Target: polymerase beta nucleotidyltransferase domain-containing protein.

Target sequence: MEKDLMSRIKKDFDFLRDKREVKAILLYGSYARNEQNIRSDIDICVVAPKLKTPKEFASLLGEIWRNVDANKYDVRIFEELPLYLKMEVIKNHEIIFSVNPYELSYYFYHYRKIWNDQSVNWFEKK

Starting nanobody, numbered sequentially along the chain: QVQLVESGGGLVQAEGSLRLSCLVSGDTIITDQTGWYRQAPGKQREFVARIHMQAIAWYADSVRGRFTISKDNSKKTLYLQMGSLQPEDTAVYYCRLAHRTEYWGQGTQVTVSS

The predicted pose of the binder on its target:
């Protein structure tokens, strides 16, 4: 990850650091894997554990899109992702911002446990 | 593997309309994050429209009010309704799906004559 890119992302998303519902901002996808090409967006995942409803997700996304360049960024909210995409984010990401990295790690561990339980059940059925 | 096939491009007069389609096929579940991009010759790729969960859509300023993105999950198809077309809308239009990785179609040419 190039330092100038990470600094630019931190600046572009700084407006989210004052929002109480936002607990982390992650870089994921091809940029986090260093597999980007000319067509690649910078994939950003916002972690907001207390959001539950589609209306809440839409409200936060609306604010984000009013403040970030859609030609550069594609933004998702972690909590609305299906489990397999949550796992892709957990597996390969860079932390742009985190309120409490220890709590974030514990939050991710919860999903790893759910995922592993599902994988074990599939193998046992075979 | 996921495949995206765009269709509906062509030649159209200024102020005309076109509807682009993007058929998603393969062994995957369509996510609620898909969009359209375009690239004119000699220019960088430009975001056009994106649709998210609950059919919330976002548009580039240059197309807002003229283009409408929609999807039909039962048909695994993403649409872009383009109205009030102008010569500067001339480009190859690509659909994009962000699944486990990003997938792109081959593109469909839209040419707007004056």

All structures and effects here came from computational prediction, and none was confirmed by experiment.

## Trial 1

R50T and E102R together scored below the starting design, which remained the template. Binder Arg50, in CDR2, had formed salt bridges with target Asp41 and Asp74 and lain against Trp65. Binder Glu102, in CDR3, had hydrogen-bonded to target Ser40. The variant had no reliable pose. Threonine is too short and uncharged to replace those bridges, a plausible cost, though either swap could have been responsible.

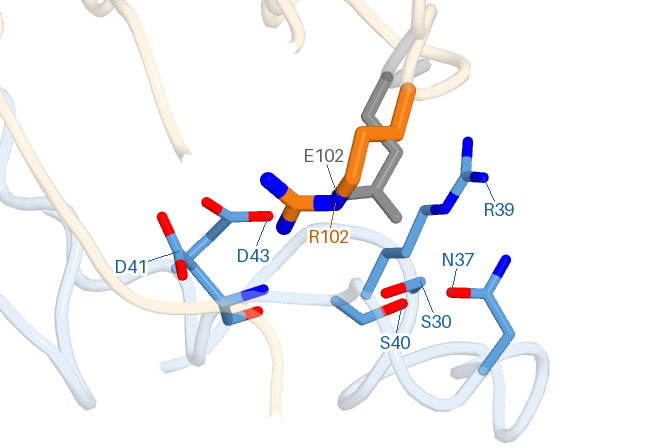
E102R overlaid on the earlier pose near target Arg39, Ser40, Asp41 and Asp43, with the old side chain gray, the new one orange and target residues blue. In every panel, a dashed line is a polar contact in that particular model; only those that persist from model to model count as bonds in the text.

## Trial 2

H52Y, in CDR2, scored above the template and was carried forward. Histidine had made no lasting contact, whereas tyrosine packed against target Ala58 and Leu61. The larger ring probably helped by covering this nonpolar helix surface. The gain came even though binder Asp32 lost its salt bridge to target Arg76, and binder Gln33 its contacts with target Asp74 and Arg76.

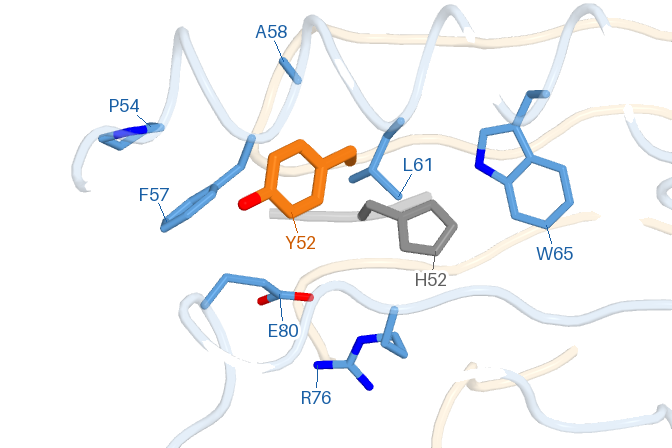
H52Y with target Phe57, Ala58, Leu61 and Trp65.

## Trial 3

The predicted effect of Q33L, R50L, R96E and A98E was strongly negative. In the template, binder Gln33 hydrogen-bonded to the backbone of target Val75, and binder Arg50 rested on target Trp65. In CDR3, binder Arg96 paired with target Asp41 and Asp74, while binder Ala98 grazed target Asp74 and Arg76. The variant could not be placed with confidence. Two new glutamates beside the target's aspartates probably turned attraction into repulsion, though no swap was isolated.

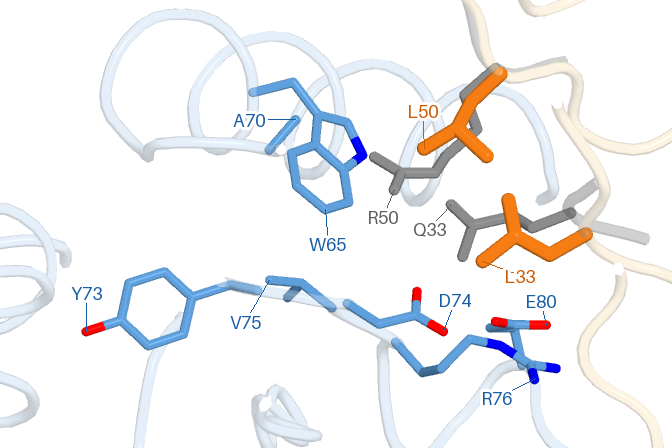
Q33L and R50L overlaid on the earlier pose, with target Trp65, Asp74, Val75 and Arg76.

## Trial 4

D32P with Y52E scored far below the template, and no dependable pose emerged. Proline removed the binder's Asp32 from near the like-charged target Glu80, but may also have constrained CDR1. Glutamate at binder position 52 put a charge where the ring had covered target Ala58 and Leu61, likely a poor match for those nonpolar side chains.

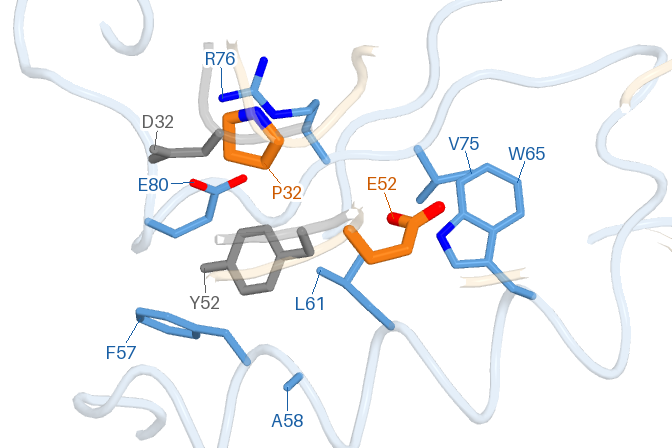
Y52E and D32P overlaid on the earlier pose, with target Ala58, Leu61, Arg76 and Glu80.

## Trial 5

Y52R on its own had a large negative predicted effect. The binder gave up the tyrosine's packing on target Ala58 and Leu61, and its placement became uncertain. Arginine is long enough to reach that surface, so length alone seemed insufficient. A flexible, charged side chain was apparently a poor substitute for a neutral ring.

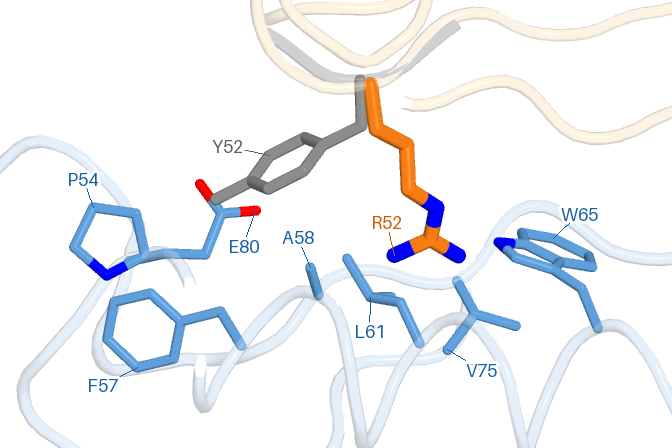
Y52R overlaid on the earlier pose, with target Phe57, Ala58, Leu61 and Trp65.

## Trial 6

Combining R50N, W58S, R96F and T101A gave a design that scored well below the template and lacked a trustworthy pose. Binder Arg50 had touched target Trp65, and binder Trp58, in CDR2, had covered target Leu61, Gly62 and Trp65. Binder Arg96 had bridged to target Asp41 and Asp74, while binder Thr101 had no regular partner. Nonpolar cover and charge pairing were removed at once, and either could explain the drop.

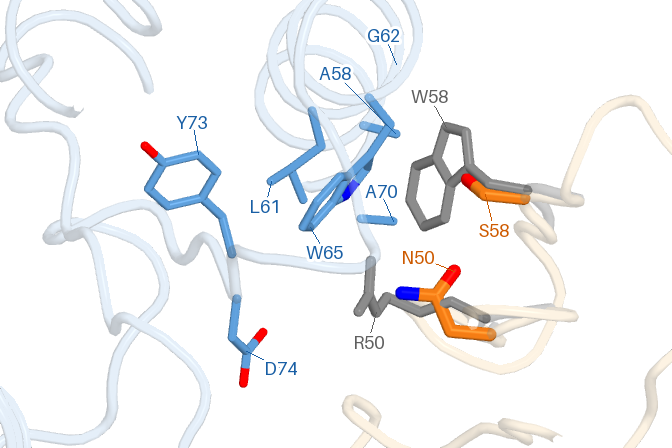
W58S and R50N overlaid on the earlier pose, with target Leu61, Gly62, Trp65 and Asp74.

## Trial 7

M53S and W58F, both in CDR2, had a positive predicted effect, and this variant became the template. Binder Met53 had packed on target Pro54, whereas serine hydrogen-bonded to both the side chain and backbone of target Glu80. Binder Phe58 kept only target Trp65 of the tryptophan's three partners. The pose shifted, and binder Gln33 traded its bond to target Val75 for contacts with target Tyr28, Arg76 and Leu85. The new polar contacts may have outweighed the lost packing, but neither swap was tested alone.

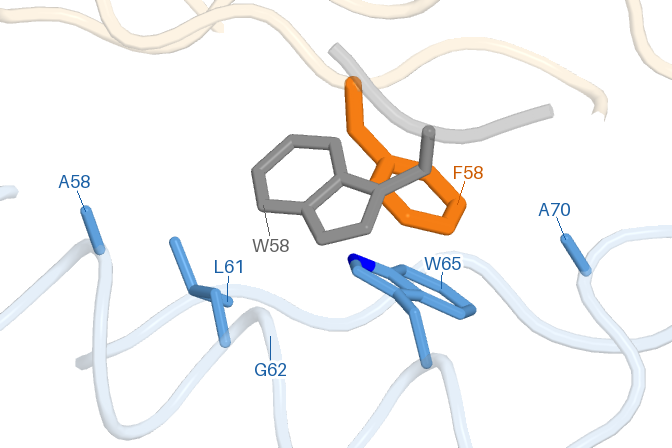
W58F with target Leu61, Gly62 and Trp65.

## Trial 8

T28S, Y52F, S53N and Q54L scored far below the template, with no settled pose. Binder Tyr52 had by now been packing on target Leu61, Arg76 and Glu80 and hydrogen-bonding to Trp65 and the Val75 backbone. Phenylalanine lacks the hydroxyl for such bonds, and asparagine may have fitted target Glu80 less well than binder Ser53 did. Binder Gln54 had lain on target Pro54 and Phe57, and binder Thr28 had made no stable contact. The loss could not be assigned to one swap.

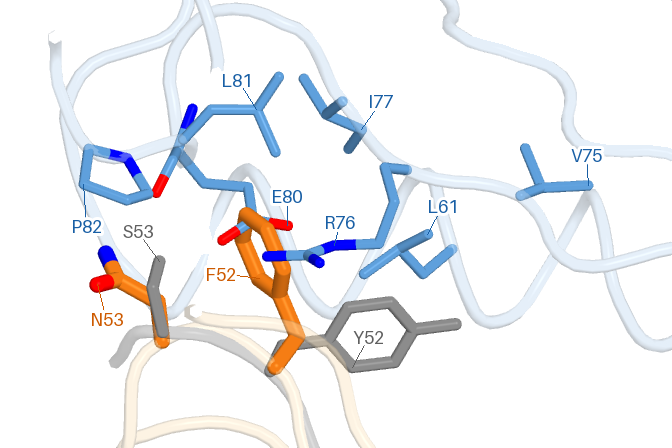
Y52F and S53N overlaid on the earlier pose, with target Leu61, Val75, Arg76 and Glu80.

## Trial 9

For E102V, the predicted effect was sharply negative. Binder Glu102 had packed against and hydrogen-bonded to target Ser40, and had also bonded to the Asp41 backbone. Valine removed a like charge near target Asp43, yet the model no longer placed the binder reliably. In this template, the polar contacts with the target loop seemingly mattered more than the nearby repulsion.

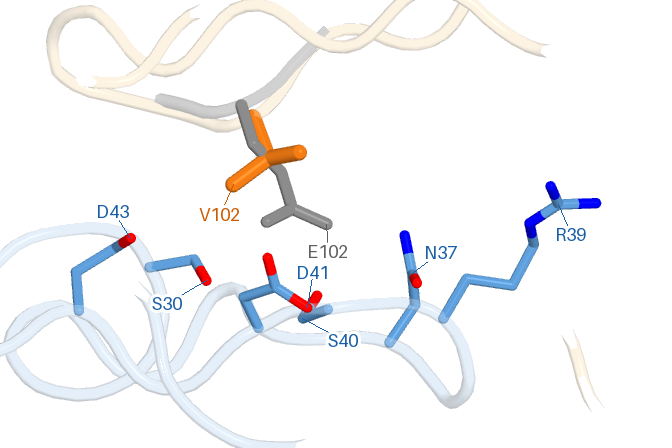
E102V overlaid on the earlier pose, with target Ser40, Asp41 and Asp43.

## Trial 10

The CDR2 pair R50N and I56F also scored far below the template and gave no credible pose. Binder Arg50 had been salt-bridged to target Asp41 and Asp74, packed on Trp65 and bonded to the Tyr73 backbone. Asparagine has neither the reach nor the charge to do all that. Phenylalanine might also have crowded target Pro54 and Ala58, where binder Ile56 had sat.

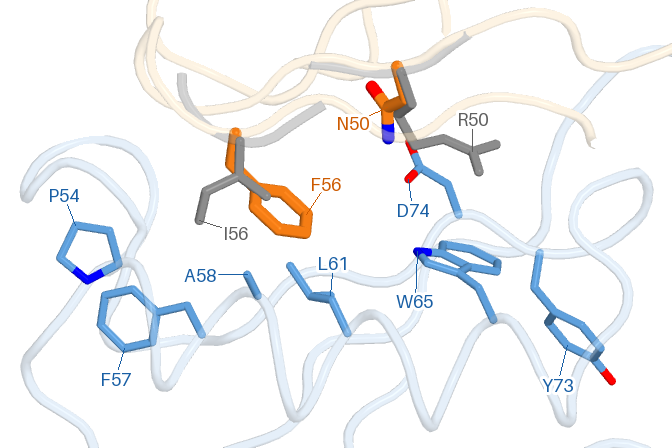
I56F and R50N overlaid on the earlier pose, with target Pro54, Ala58, Trp65 and Asp74.

## Trial 11

D27G with F58Y scored below the template. Binder position 27, in CDR1, stayed clear of the target, and binder Tyr58 packed on target Trp65 as phenylalanine had. However, binder Arg50 lost its packing on target Trp65, and binder Tyr52 on target Leu61 and Glu80. The added hydroxyl may have disturbed these neighbours, or glycine may have loosened CDR1.

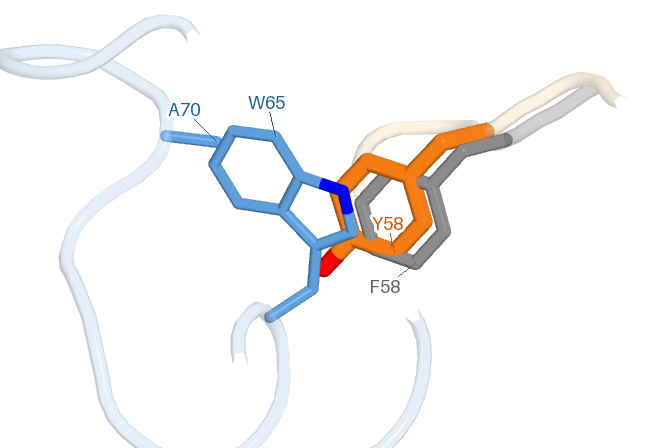
F58Y with target Trp65 and Ala70.

## Trial 12

Taken alone, F58V had a negative predicted effect. Valine touched target Leu61 as well as Trp65, so the local contacts did not explain the decline. Farther off, binder Gln33 lost its packing on target Leu85, and binder His99 on target Tyr84. A flat ring may have seated the binder against the target tryptophan better than a small branched side chain.

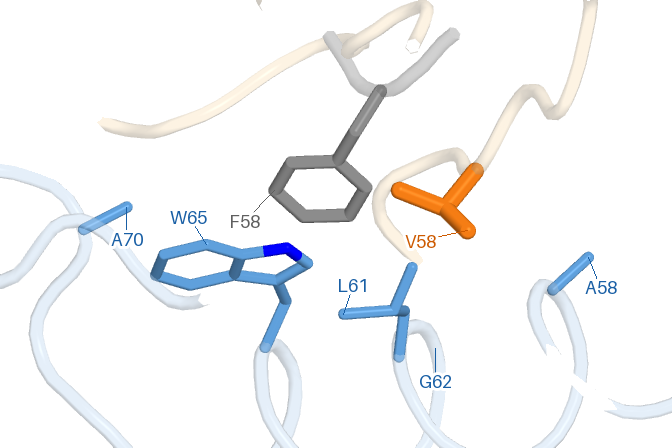
F58V with target Leu61, Gly62 and Trp65.

## Trial 13

I30S, in CDR1, scored far above the template and replaced it. Isoleucine had made no persistent contact, while serine hydrogen-bonded to target Tyr84. Binder Gln33 exchanged its bond to target Tyr28 for one to target Glu80, plus packing on Leu81, and binder Glu102 moved away from target Asp43. A small polar residue appeared to suit the tyrosine's hydroxyl, though the accompanying adjustments may have supplied part of the gain.

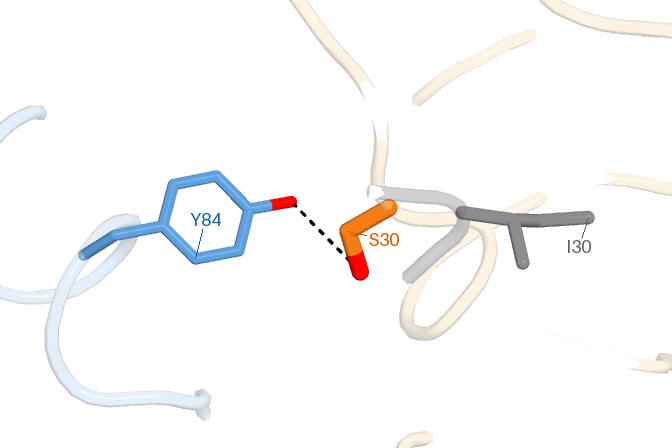
I30S with target Tyr84.

## Trial 14

The predicted effect of T34Q, R50I, I51D and F58R was heavily negative, and the pose was unresolved. Binder Thr34 and Ile51 had both hydrogen-bonded to target Arg76 through their backbones, so their replacements may have acted by distorting the binder's fold. Isoleucine could not keep the salt bridge from binder Arg50 to target Asp74. Arginine put a charge where binder Phe58 had covered target Leu61, Gly62 and Trp65. Any of these could have contributed.

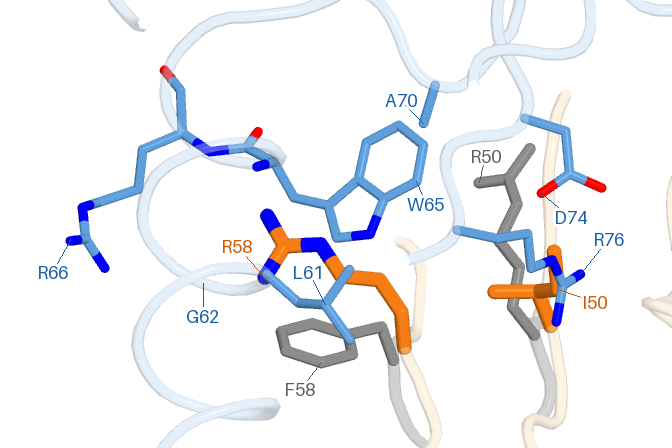
F58R and R50I overlaid on the earlier pose, with target Leu61, Trp65, Asp74 and Arg76.

## Trial 15

With T34I, Y52V, I56L and E102Y, the design scored far below the template and the pose moved. Binder position 34 lost its backbone bond to target Arg76. Binder Val52 touched target Ala58 and Leu61 but lacked the tyrosine's hydrogen bonds, and binder Leu56 only brushed the helix that isoleucine had packed against. Binder Tyr102 gave up the glutamate's salt bridge to target Arg33 and bonded to target Tyr28 and Asp43 instead. Those new contacts apparently did not offset the losses.

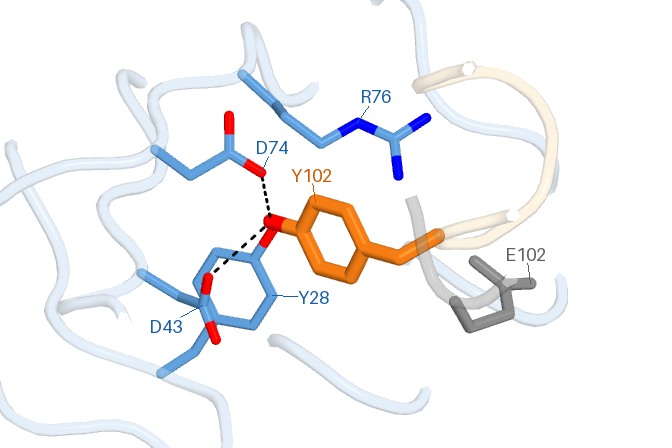
E102Y with target Tyr28, Asp43, Asp74 and Arg76, the old binder overlaid on the new pose.

## Trial 16

D32G, Q54F, H99D and R100L together scored above the template and were kept. Binder Phe54 packed on target Leu61 and Glu80 as well as the glutamine's partners, Pro54 and Phe57. Binder Arg100 had sat near the like-charged target Arg33, whereas leucine packed on target Tyr84, Leu85 and Glu88. Binder Asp99 hydrogen-bonded to target Tyr84, giving up the histidine's packing on Tyr28, Leu85 and Glu88. Binder position 32 stayed marginal.

The pose shifted, bringing binder Thr31 against target Arg76, Pro82 and Tyr84, while binder Gln33 left target Glu80, Leu81 and Leu85. Wider nonpolar cover and less repulsion were plausible reasons for the gain, which belonged to the set as a whole.

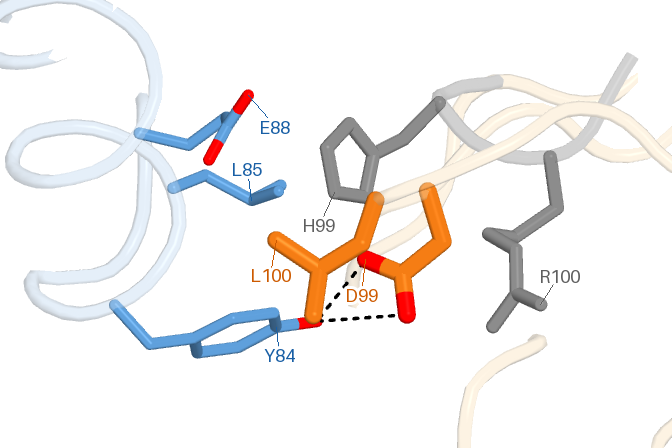
H99D and R100L with target Tyr84, Leu85 and Glu88, the old binder overlaid on the new pose.

## Trial 17

I56A and A98R had a roughly neutral predicted effect, so the template stayed. Binder Ala56 still touched target Ala58, as isoleucine had. Binder Arg98 formed a salt bridge with target Asp43, where alanine had only skimmed Arg76. Meanwhile, binder Gln33, Arg50 and Tyr52 each lost a contact along the target's strand from Tyr73 to Val75, which may have cancelled any benefit from the bridge.

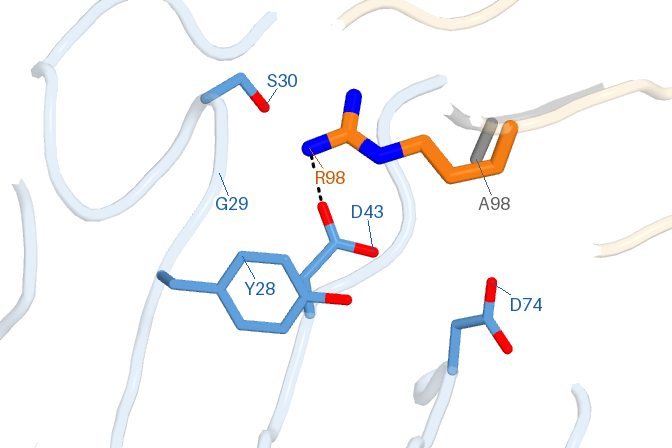
A98R with target Tyr28, Asp43 and Asp74.

## Trial 18

The single swap Y52D scored far below the template. Tyrosine had packed on target Leu61, Val75 and Arg76 and hydrogen-bonded to Trp65 and the Val75 backbone, but aspartate scarcely reached Leu61. Binder Gln33, Arg50 and Arg96 also lost polar contacts with target Asp74, Tyr73 and Asp43, respectively. The ring therefore seemed to steady the surrounding interface as well as fill its own site.

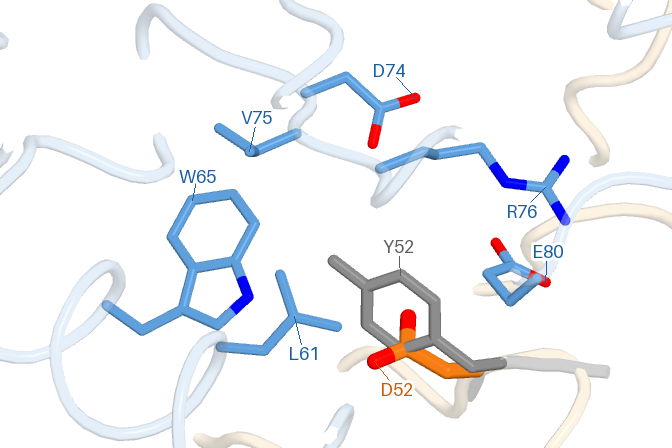
Y52D with target Leu61, Trp65, Val75 and Arg76.

## Trial 19

R50K, F58S, R96P and D99N had a strongly negative predicted effect, leaving no convincing pose. Lysine kept the charge of binder Arg50 but lacked the flat, multi-donor head suited to target Trp65, Tyr73 and Asp74. Serine removed the binder's ring from target Leu61, Gly62 and Trp65. Proline could not keep the bridges from binder Arg96 to target Asp41, Asp43 and Asp74, while asparagine was a milder change beside target Tyr84. Their individual costs were not separated.

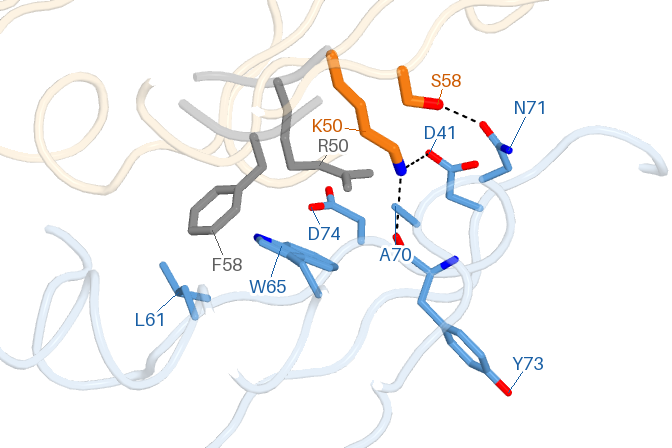
R50K and F58S with target Leu61, Trp65, Tyr73 and Asp74.

## What the target wants

The best design came from trial 16 and carried I30S, D32G, H52Y, M53S, Q54F, W58F, H99D and R100L. It scored far above the start, with a confidently predicted interface.

Final sequence: QVQLVESGGGLVQAEGSLRLSCLVSGDTISTGQTGWYRQAPGKQREFVARIYSFAIAFYADSVRGRFTISKDNSKKTLYLQMGSLQPEDTAVYYCRLADLTEYWGQGTQVTVSS

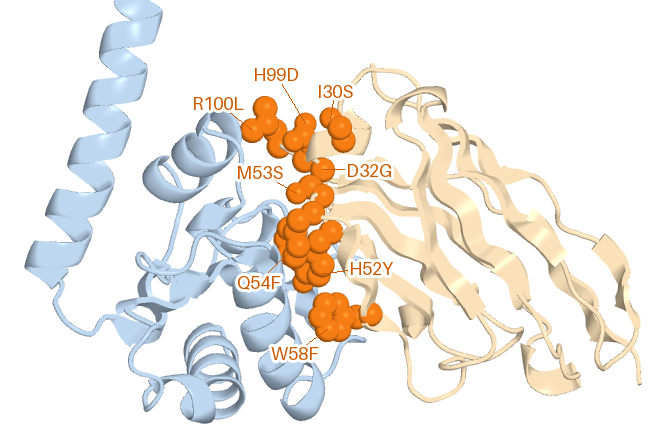
The whole final complex, with the target pale blue, the binder pale orange and side chains that differ from the start as orange spheres.

The predictions favored aromatic cover of the target's helical face from Pro54 to Trp65. The clearest case was tyrosine at binder position 52, which both packed and hydrogen-bonded. Phenylalanines at binder positions 54 and 58 extended that cover, though each arrived with other swaps.

The target's Asp41, Asp43 and Asp74 were met by binder Arg96, with binder Arg50 also pairing with Asp74. Every variant that replaced either arginine scored lower, although neither was changed alone. An extra arginine at binder position 98, paired with I56A, brought no net gain.

Near target Glu80 and Tyr84, the predictions favored small polar partners. Serine at binder position 30 gave a large gain by itself, though in the final pose binder Thr31 and Asp99 made the bonds to target Tyr84. Binder Ser53 bonded to target Glu80, and binder Leu100 covered target Tyr84 and Leu85. Binder Gln33 held target Asp74 and Arg76, while framework Tyr37 and Phe47 met target Asp41 and the Ala70–Asn71 loop.

The predictions argued against a charge at binder position 52, a small side chain at 58, and removing the arginines that face the target's acidic patch. Valine at binder position 102 was also costly when tried, although Glu102 was not among the final design's contacts.